# A nanobody against a SnoaL-like domain, residue by residue

The target is a SnoaL-like domain protein from Rhodococcus. The site is mostly helical surface, bordered by loops and a few strand residues.

Target sequence: MSAEQNIEITKKGYAAFSAGDAEAAMEALADDIEWIIPGDSAVSGSYHGKAEVGGLWMKMAEKALATSPQHFLGDDERVVVLTHVTAGGEGWDSADVMTFRDGKVVKIQTAGDTAKFEKVFGSR

Starting nanobody: QVKLQESGGGLVQPGESLTLSCAVSVRLSTIDVMGWYRQAPGKQREMVASILTDGSANYLDSVKGRFTVSRDNTKNTVKLQMNSLKPEDTAIYYCNAARVGNGRFYLYWGQGTQVTVSS

Folding the sequences together gives this model.
């Protein structure tokens, strides 16, 4: 897949998320998706498969997490989404590094402010 | 606004079963993640189960194999089947809905239903 194709898939996922269609947003994720949240917060760790990602989303909803994508950068393997995040009365800039295989996202590495993760979500 | 109403709580003996039900005021297809939390006396709330629109479910380790979450789009309800209940399962159980819109997660809570497992 080309960089442009991977970026378009990613933009469609965020558009679906913004429209309140999480099922469509999750269509870009592979069934064996791995989502990694860095740090030692209550949400930090590895989430394997869509069901565990749904559990992560429920935890994000506890703090009314919002994300506003600013830039999409990518190549034929990865897309980096630069985003502004708010949750629990805090705000920070973050990046999600998405690895693609055959038009599906197989890995998301969040690169964000781990001190903010601990403040908002609590320690592990 | 999403309104959630739990039912089916009560007092049971260890080893018995209960089914909790959650009536949802909007079409379930518009709810991204449904879930059940519980809060035991003196404890923090904990997520017990969550279920996606496609039926994929995630469970707290201590309830795996005993509890099953399901959704019924026709009746617009979410259920938690609780088998082999233990005194440790005594808690107020809350139905929850997470909805996504305008780039934000929204979380809705029911008022809770008491489950008591006596000795």
């Amino acid at each position: 897949m080309s960089a442009e194709q991977n970026i378009e898939i990613t933009k469609k996922g965020y558009a679906a998320f913004s429209a309140g269609d999480a099922e469509a947003a999750m269509e870009a994720l592979a069934d064996d998706i791995e989502w990694i949240i860095p740090g030692d917060s209550a949400v930090s760790g590895s989430y394997h498969g869509k069901a565990e990602v749904g559990g992560l989303w429920m935890k994000m909803a506890e703090k009314a997490l919002a994300t506003s994508p600013q830039h999409f950068l990518g190549d034929d393997e990865r897309v980096v989404v630069l985003t502004h995040v708010t949750a629990g009365g805090e705000g920070w800039d973050s990046a999600d590094v998405m690895t693609f295989r055959d038009g599906k996202v197989v890995k998301i590495q969040t690169a964000g402010d781990t001190a903010k993760f601990e403040k908002v979500f609590g320690s592990r | 606004q999403v309104k959630l109403q739990e039912s089916g709580g009560g007092l049971v003996q260890p080893g018995e079963s209960l089914t909790l039900s959650c009536a949802v005021s909007v079409r379930l297809s518009t709810i991204d993640v449904m879930g059940w939390y519980r809060q035991a006396p003196g404890k923090q709330r904990e997520m017990v189960a969550s279920i996606l629109t496609d039926g994929s479910a995630n469970y707290l380790d201590s309830v795996k194999g005993r509890f099953t979450v399901s959704r019924d789009n026709t009746k617009n309800t979410v259920k938690l089947q609780m088998n082999s209940l233990k005194p440790e399962d005594t808690a107020i159980y809350y139905c929850n809905a997470a909805r996504v819109g305008n780039g934000r997660f929204y979380l809705y809570w029911g008022q809770g239903t008491q489950v008591t497992v006596s000795s």

Numbering runs sequentially along each chain, without an antibody scheme. Every structure and binding verdict here comes from computation, not experiment. Each variant is built on, and compared with, the best design so far: the incumbent.

## The CDR3 backbone

Binder N102->G is predicted to bind better and becomes the incumbent. Both residues make a backbone-to-backbone hydrogen bond with target S18, which needs no side chain. The contacts don't explain the gain, though glycine may let the loop bend more comfortably.

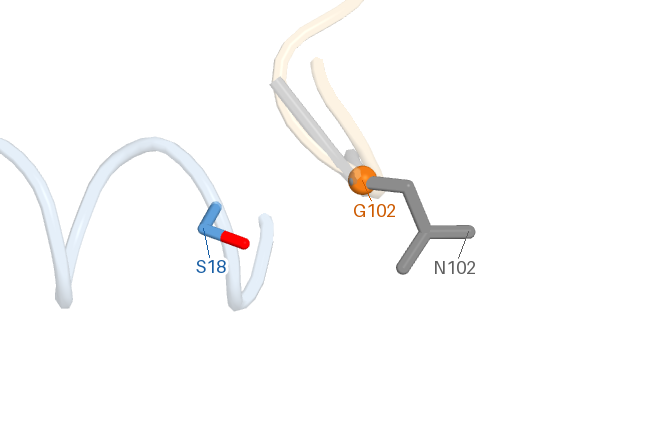
Binder N102->G beside target S18, with the old side chain gray, the new one orange and target residues blue. Dashes in these pictures mark polar contacts in a single prediction; only those that persist from model to model count as bonds in the text.

## CDR1, CDR2 and the target helices

With V33->I in CDR1, the nanobody is less likely to bind, by the model. Valine rests against target G54 and M58, and the longer isoleucine also reaches W57. Binder N96 gains contact with M58, but binder R104 loses its hydrogen bond to the target's A64 backbone, which may outweigh the extra packing.

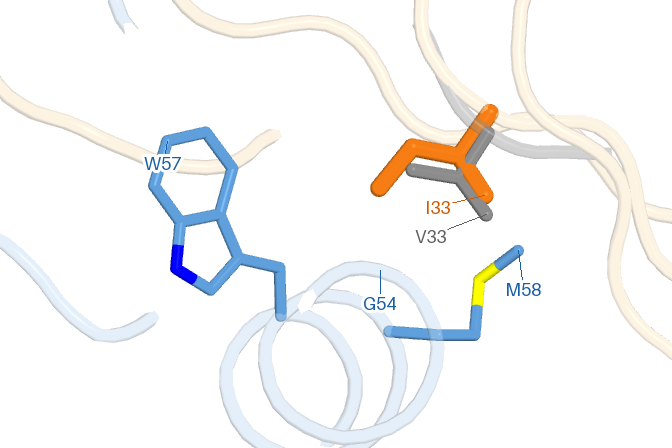
Binder V33->I with target G54, W57 and M58.

Combining S29->F and V33->I in CDR1 with N58->A in CDR2 gives a variant predicted to bind better, and all three changes carry forward. Position 29 has no lasting contact either way, and binder A58 meets target A51 and E52 as asparagine did. I33 and N96 make the same gains as before, but now binder V100 also touches W57 and the R104 bond survives. Since I33 alone was unfavorable, context matters, and no single change earns the credit.

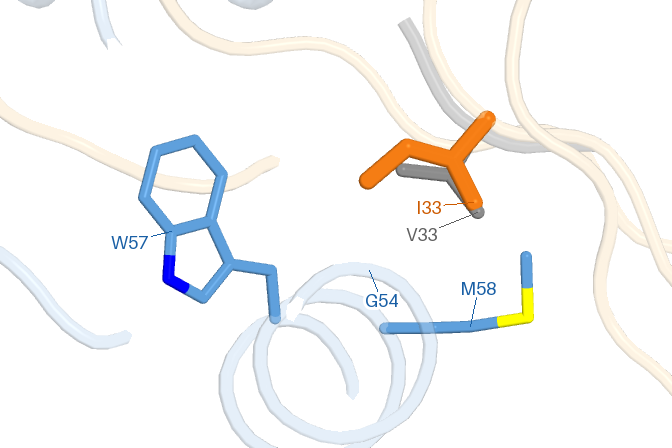
Binder V33->I, from the combined variant, with target G54, W57 and M58.

## The CDR2 and CDR3 loops

A variant carrying S56->I in CDR2 and G102->H and G103->L in CDR3 is predicted to bind worse. Serine only grazed target A51, whereas isoleucine lies against K50 and A51. H102 keeps the backbone bond to S18, and L103 keeps glycine's backbone bond to T67 while adding contact with Y14, F17 and S18. Yet binder R104 lets go of A64, so the added bulk may shift the loop.

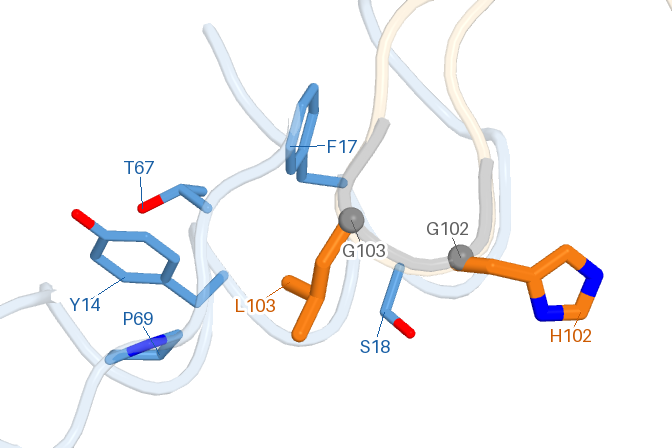
Binder G103->L and G102->H near target Y14, F17, S18, T67 and P69.

L52->V and T53->A in CDR2, together with G101->R in CDR3, make binding less likely, by the model. Leucine sat against target M26, K50 and A51, while the shorter valine only skims M26, K50 and G54. Position 53 loses a faint contact with E23, and 101 remains marginal. Binder D32 and R104 gain hydrogen bonds, but N96 and V100 lose packing. Thinner nonpolar contact is a plausible cause.

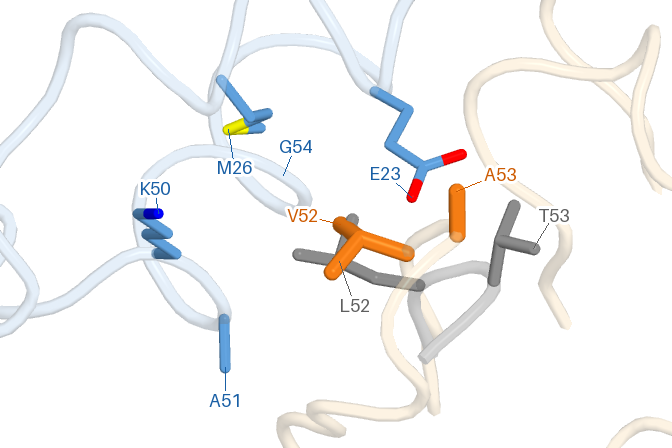
Binder L52->V and T53->A near target E23, M26, K50, A51 and G54.

The model predicts worse binding for G102->P. The backbone bond to target S18 disappears, leaving only light contact with F17, S18 and G20. Proline has no backbone NH and restricts the chain, which may explain why the effects spread: binder G103 gains a bond to F17, but R104 leaves A64 and I33 leaves W57.

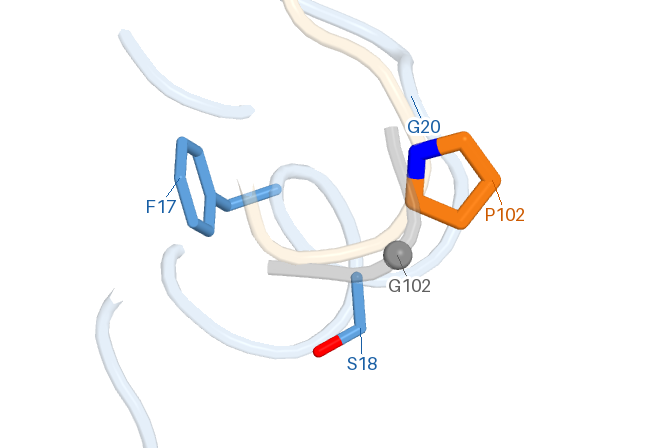
Binder G102->P with target F17, S18 and G20.

S56->A leaves predicted binding about the same, so the incumbent stays. Alanine sits more snugly against target A51 than serine did, while binder L52 loses that contact and binder D32 comes near the like-charged D21. The serine hydroxyl appears dispensable.

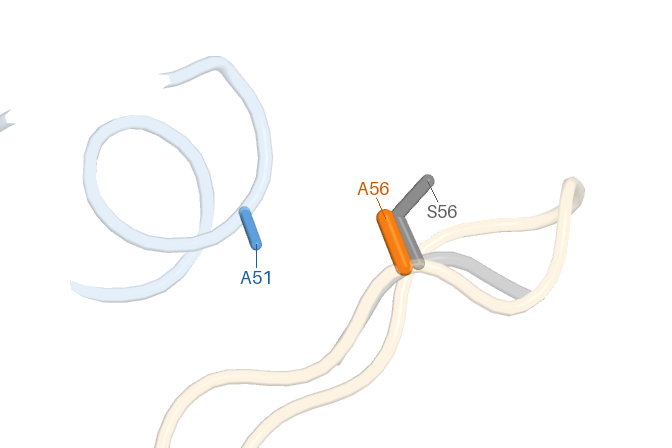
Binder S56->A beside target A51.

## The flanks of CDR3 and their neighbors

D54->P and S56->A in CDR2, with F105->R in CDR3, yield a variant far less likely to bind, by the model. It cannot be placed reliably on the target, so its contacts are unknown. In the incumbent, binder D54 makes no lasting contact, while F105 nestles among target F17, W57, M60, A61 and L65. A charge in that nonpolar pocket is a natural suspect, although proline could also distort CDR2.

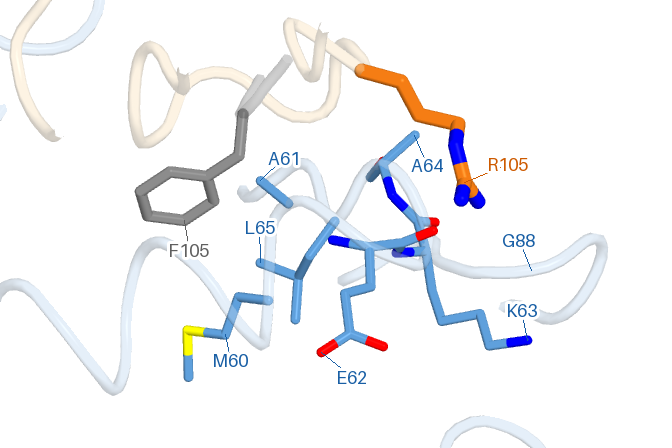
Binder F105->R, laid onto the incumbent's pose, with target M60, A61, E62, K63, A64, L65 and G88.

Predicted binding hardly moves with L107->A, and the change is not kept. Leucine touches target A61 and E62, and alanine only A61. Binder W109 picks up E62, perhaps compensating, while R104 loses its packing against A64 but keeps the hydrogen bond.

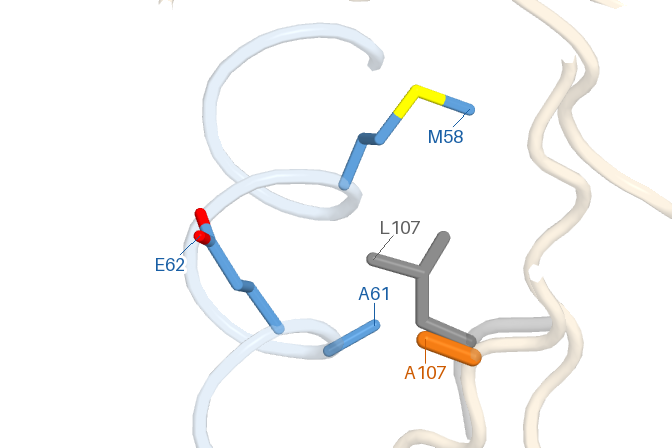
Binder L107->A near target M58, A61 and E62.

R104->D is predicted to bind far worse. Arginine lies along target A64 and A66 and hydrogen-bonds to the A64 backbone. Aspartate holds no lasting contact, and binder V100 also loses G20. A short, negative side chain probably lacks both the reach and the hydrogen-bond donors that this spot favors.

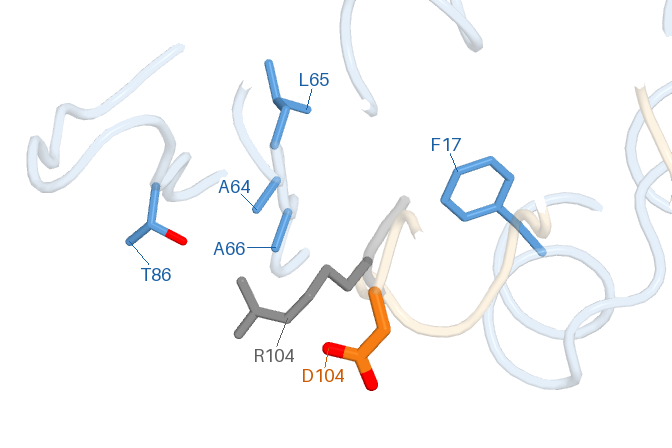
Binder R104->D near target F17, A64, L65, A66 and T86.

Together, S50->K in CDR2 and G103->S and R104->A in CDR3 make the nanobody far less likely to bind, by the model. No trustworthy binding arrangement emerges. Removing the arginine may be enough, but binder S50 sits close to target A51, G54, G55 and M58, where lysine may not fit. The effect of S103 cannot be separated.

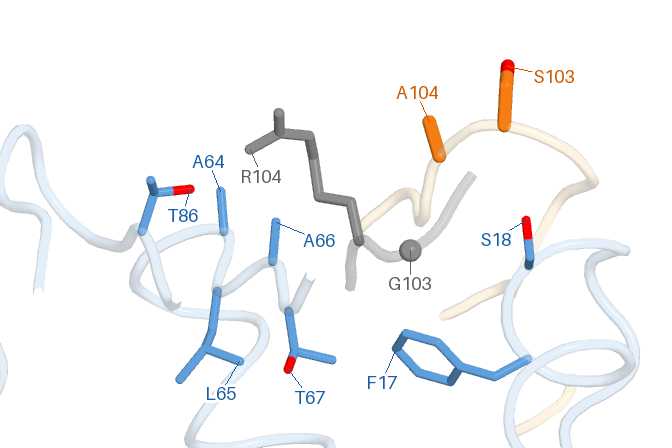
Binder G103->S and R104->A, laid onto the incumbent's pose, with target F17, S18, A64, L65, A66, T67 and T86.

The single change F105->Q is predicted to bind far worse. Glutamine keeps the backbone bond to target L65 and still touches F17 and A61, but gives up packing with W57, M60 and L65. Binder V100 loses W57 too. The pocket seems to need a large nonpolar group, for which the backbone bond is no substitute.

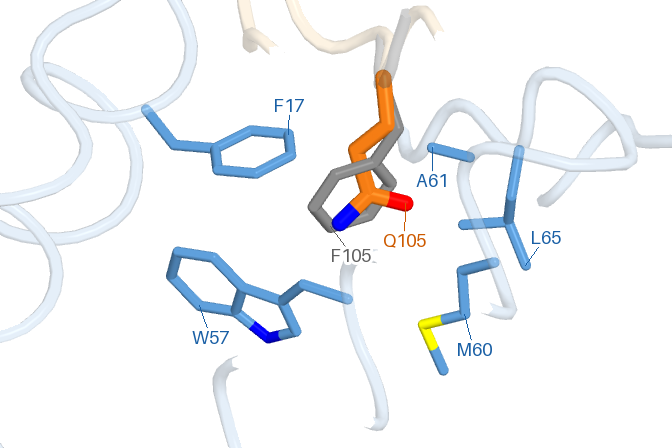
Binder F105->Q among target F17, W57, M60, A61 and L65.

## Around the rim of the site

D32->E in CDR1, D54->N in CDR2 and Y106->F in CDR3 leave the nanobody about as likely to bind, by the model, and none is adopted. Glutamate keeps aspartate's contact with target A22 and reaches E23, though that brings like charges together. Position 54 stays clear of the target, 106 still just brushes A61, and binder V100 loses W57. These conservative swaps appear tolerated as a set.

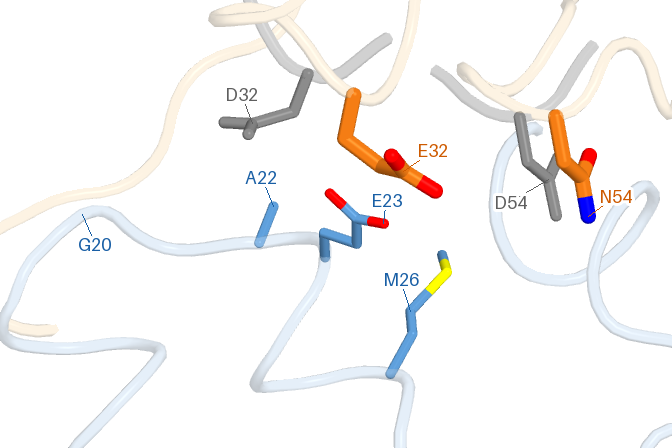
Binder D32->E and D54->N near target G20, A22, E23 and M26.

Worse binding is predicted for I33->M in CDR1 with G103->W and L107->H in CDR3. Methionine keeps target W57 and M58 but loses G54, and histidine meets A61 and E62 as leucine did. Tryptophan retains the T67 bond and adds Y14, S18 and P69. Elsewhere, binder Y37 loses M58, L52 loses A51, and R104 loses its bond to A64. As with L103, bulk here accompanies loss of that bond, although neither was tested alone.

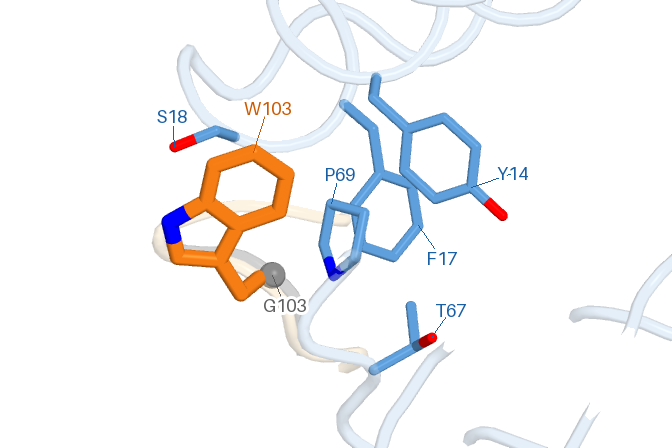
Binder G103->W with target Y14, F17, S18, T67 and P69.

With R104->F, the nanobody is predicted to bind far worse. The ring touches target A66 but neither contacts nor bonds to A64. Binder V100 loses A22 and W57, while T53 gains a hydrogen bond to E23. Size alone seems insufficient: like aspartate, phenylalanine has no side-chain donor.

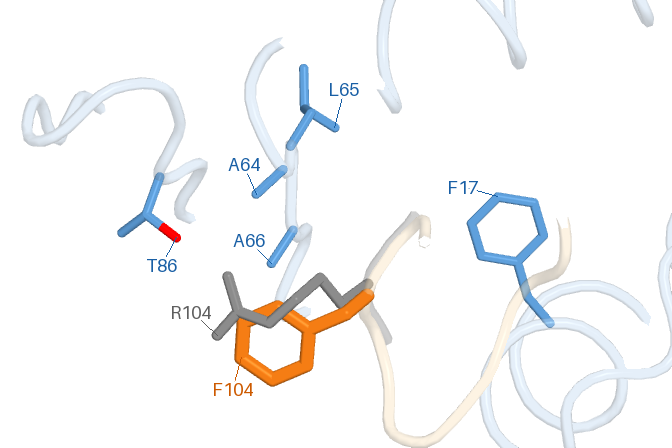
Binder R104->F near target F17, A64, L65, A66 and T86.

## What this target wants

The best design carries S29->F, V33->I, N58->A and N102->G. It is predicted to bind far better than the start, with a confidently modelled interface.

Final nanobody: QVKLQESGGGLVQPGESLTLSCAVSVRLFTIDIMGWYRQAPGKQREMVASILTDGSAAYLDSVKGRFTVSRDNTKNTVKLQMNSLKPEDTAIYYCNAARVGGGRFYLYWGQGTQVTVSS

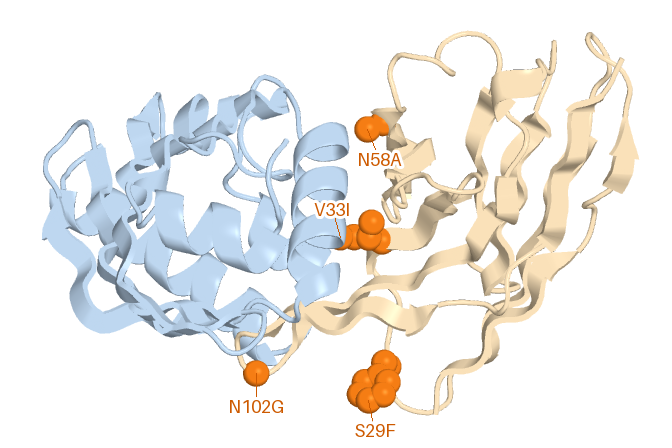
The final complex, with the target pale blue, the binder pale orange and side chains that differ from the start as orange spheres.

The predictions favor an interface anchored by CDR3. Binder 105 wants a large nonpolar side chain, here phenylalanine, among target F17, W57, M60, A61 and L65. Binder 104 wants arginine's reach and its hydrogen bond to the A64 backbone. Positions 102 and 103 bond to S18 and T67 through their backbones, and the favored design has glycine at both.

Around this anchor, binder I33, Y37, M47, N96 and A98 cover target M58, with Y37 also hydrogen-bonding to E62. V100 meets F17 and W57, and L52 meets M26. Mostly nonpolar side chains suit these contacts, though I33 is favored only alongside F29 and A58. Positions 56 and 107 tolerate alanine.

The predictions argue against a polar residue at 105, replacing the arginine at 104, and proline at 102. More tentatively, they discourage bulk at 103, lysine at 50 and a shorter side chain at 52. Above all, they disfavor new contacts that come at the cost of the bond between binder R104 and target A64.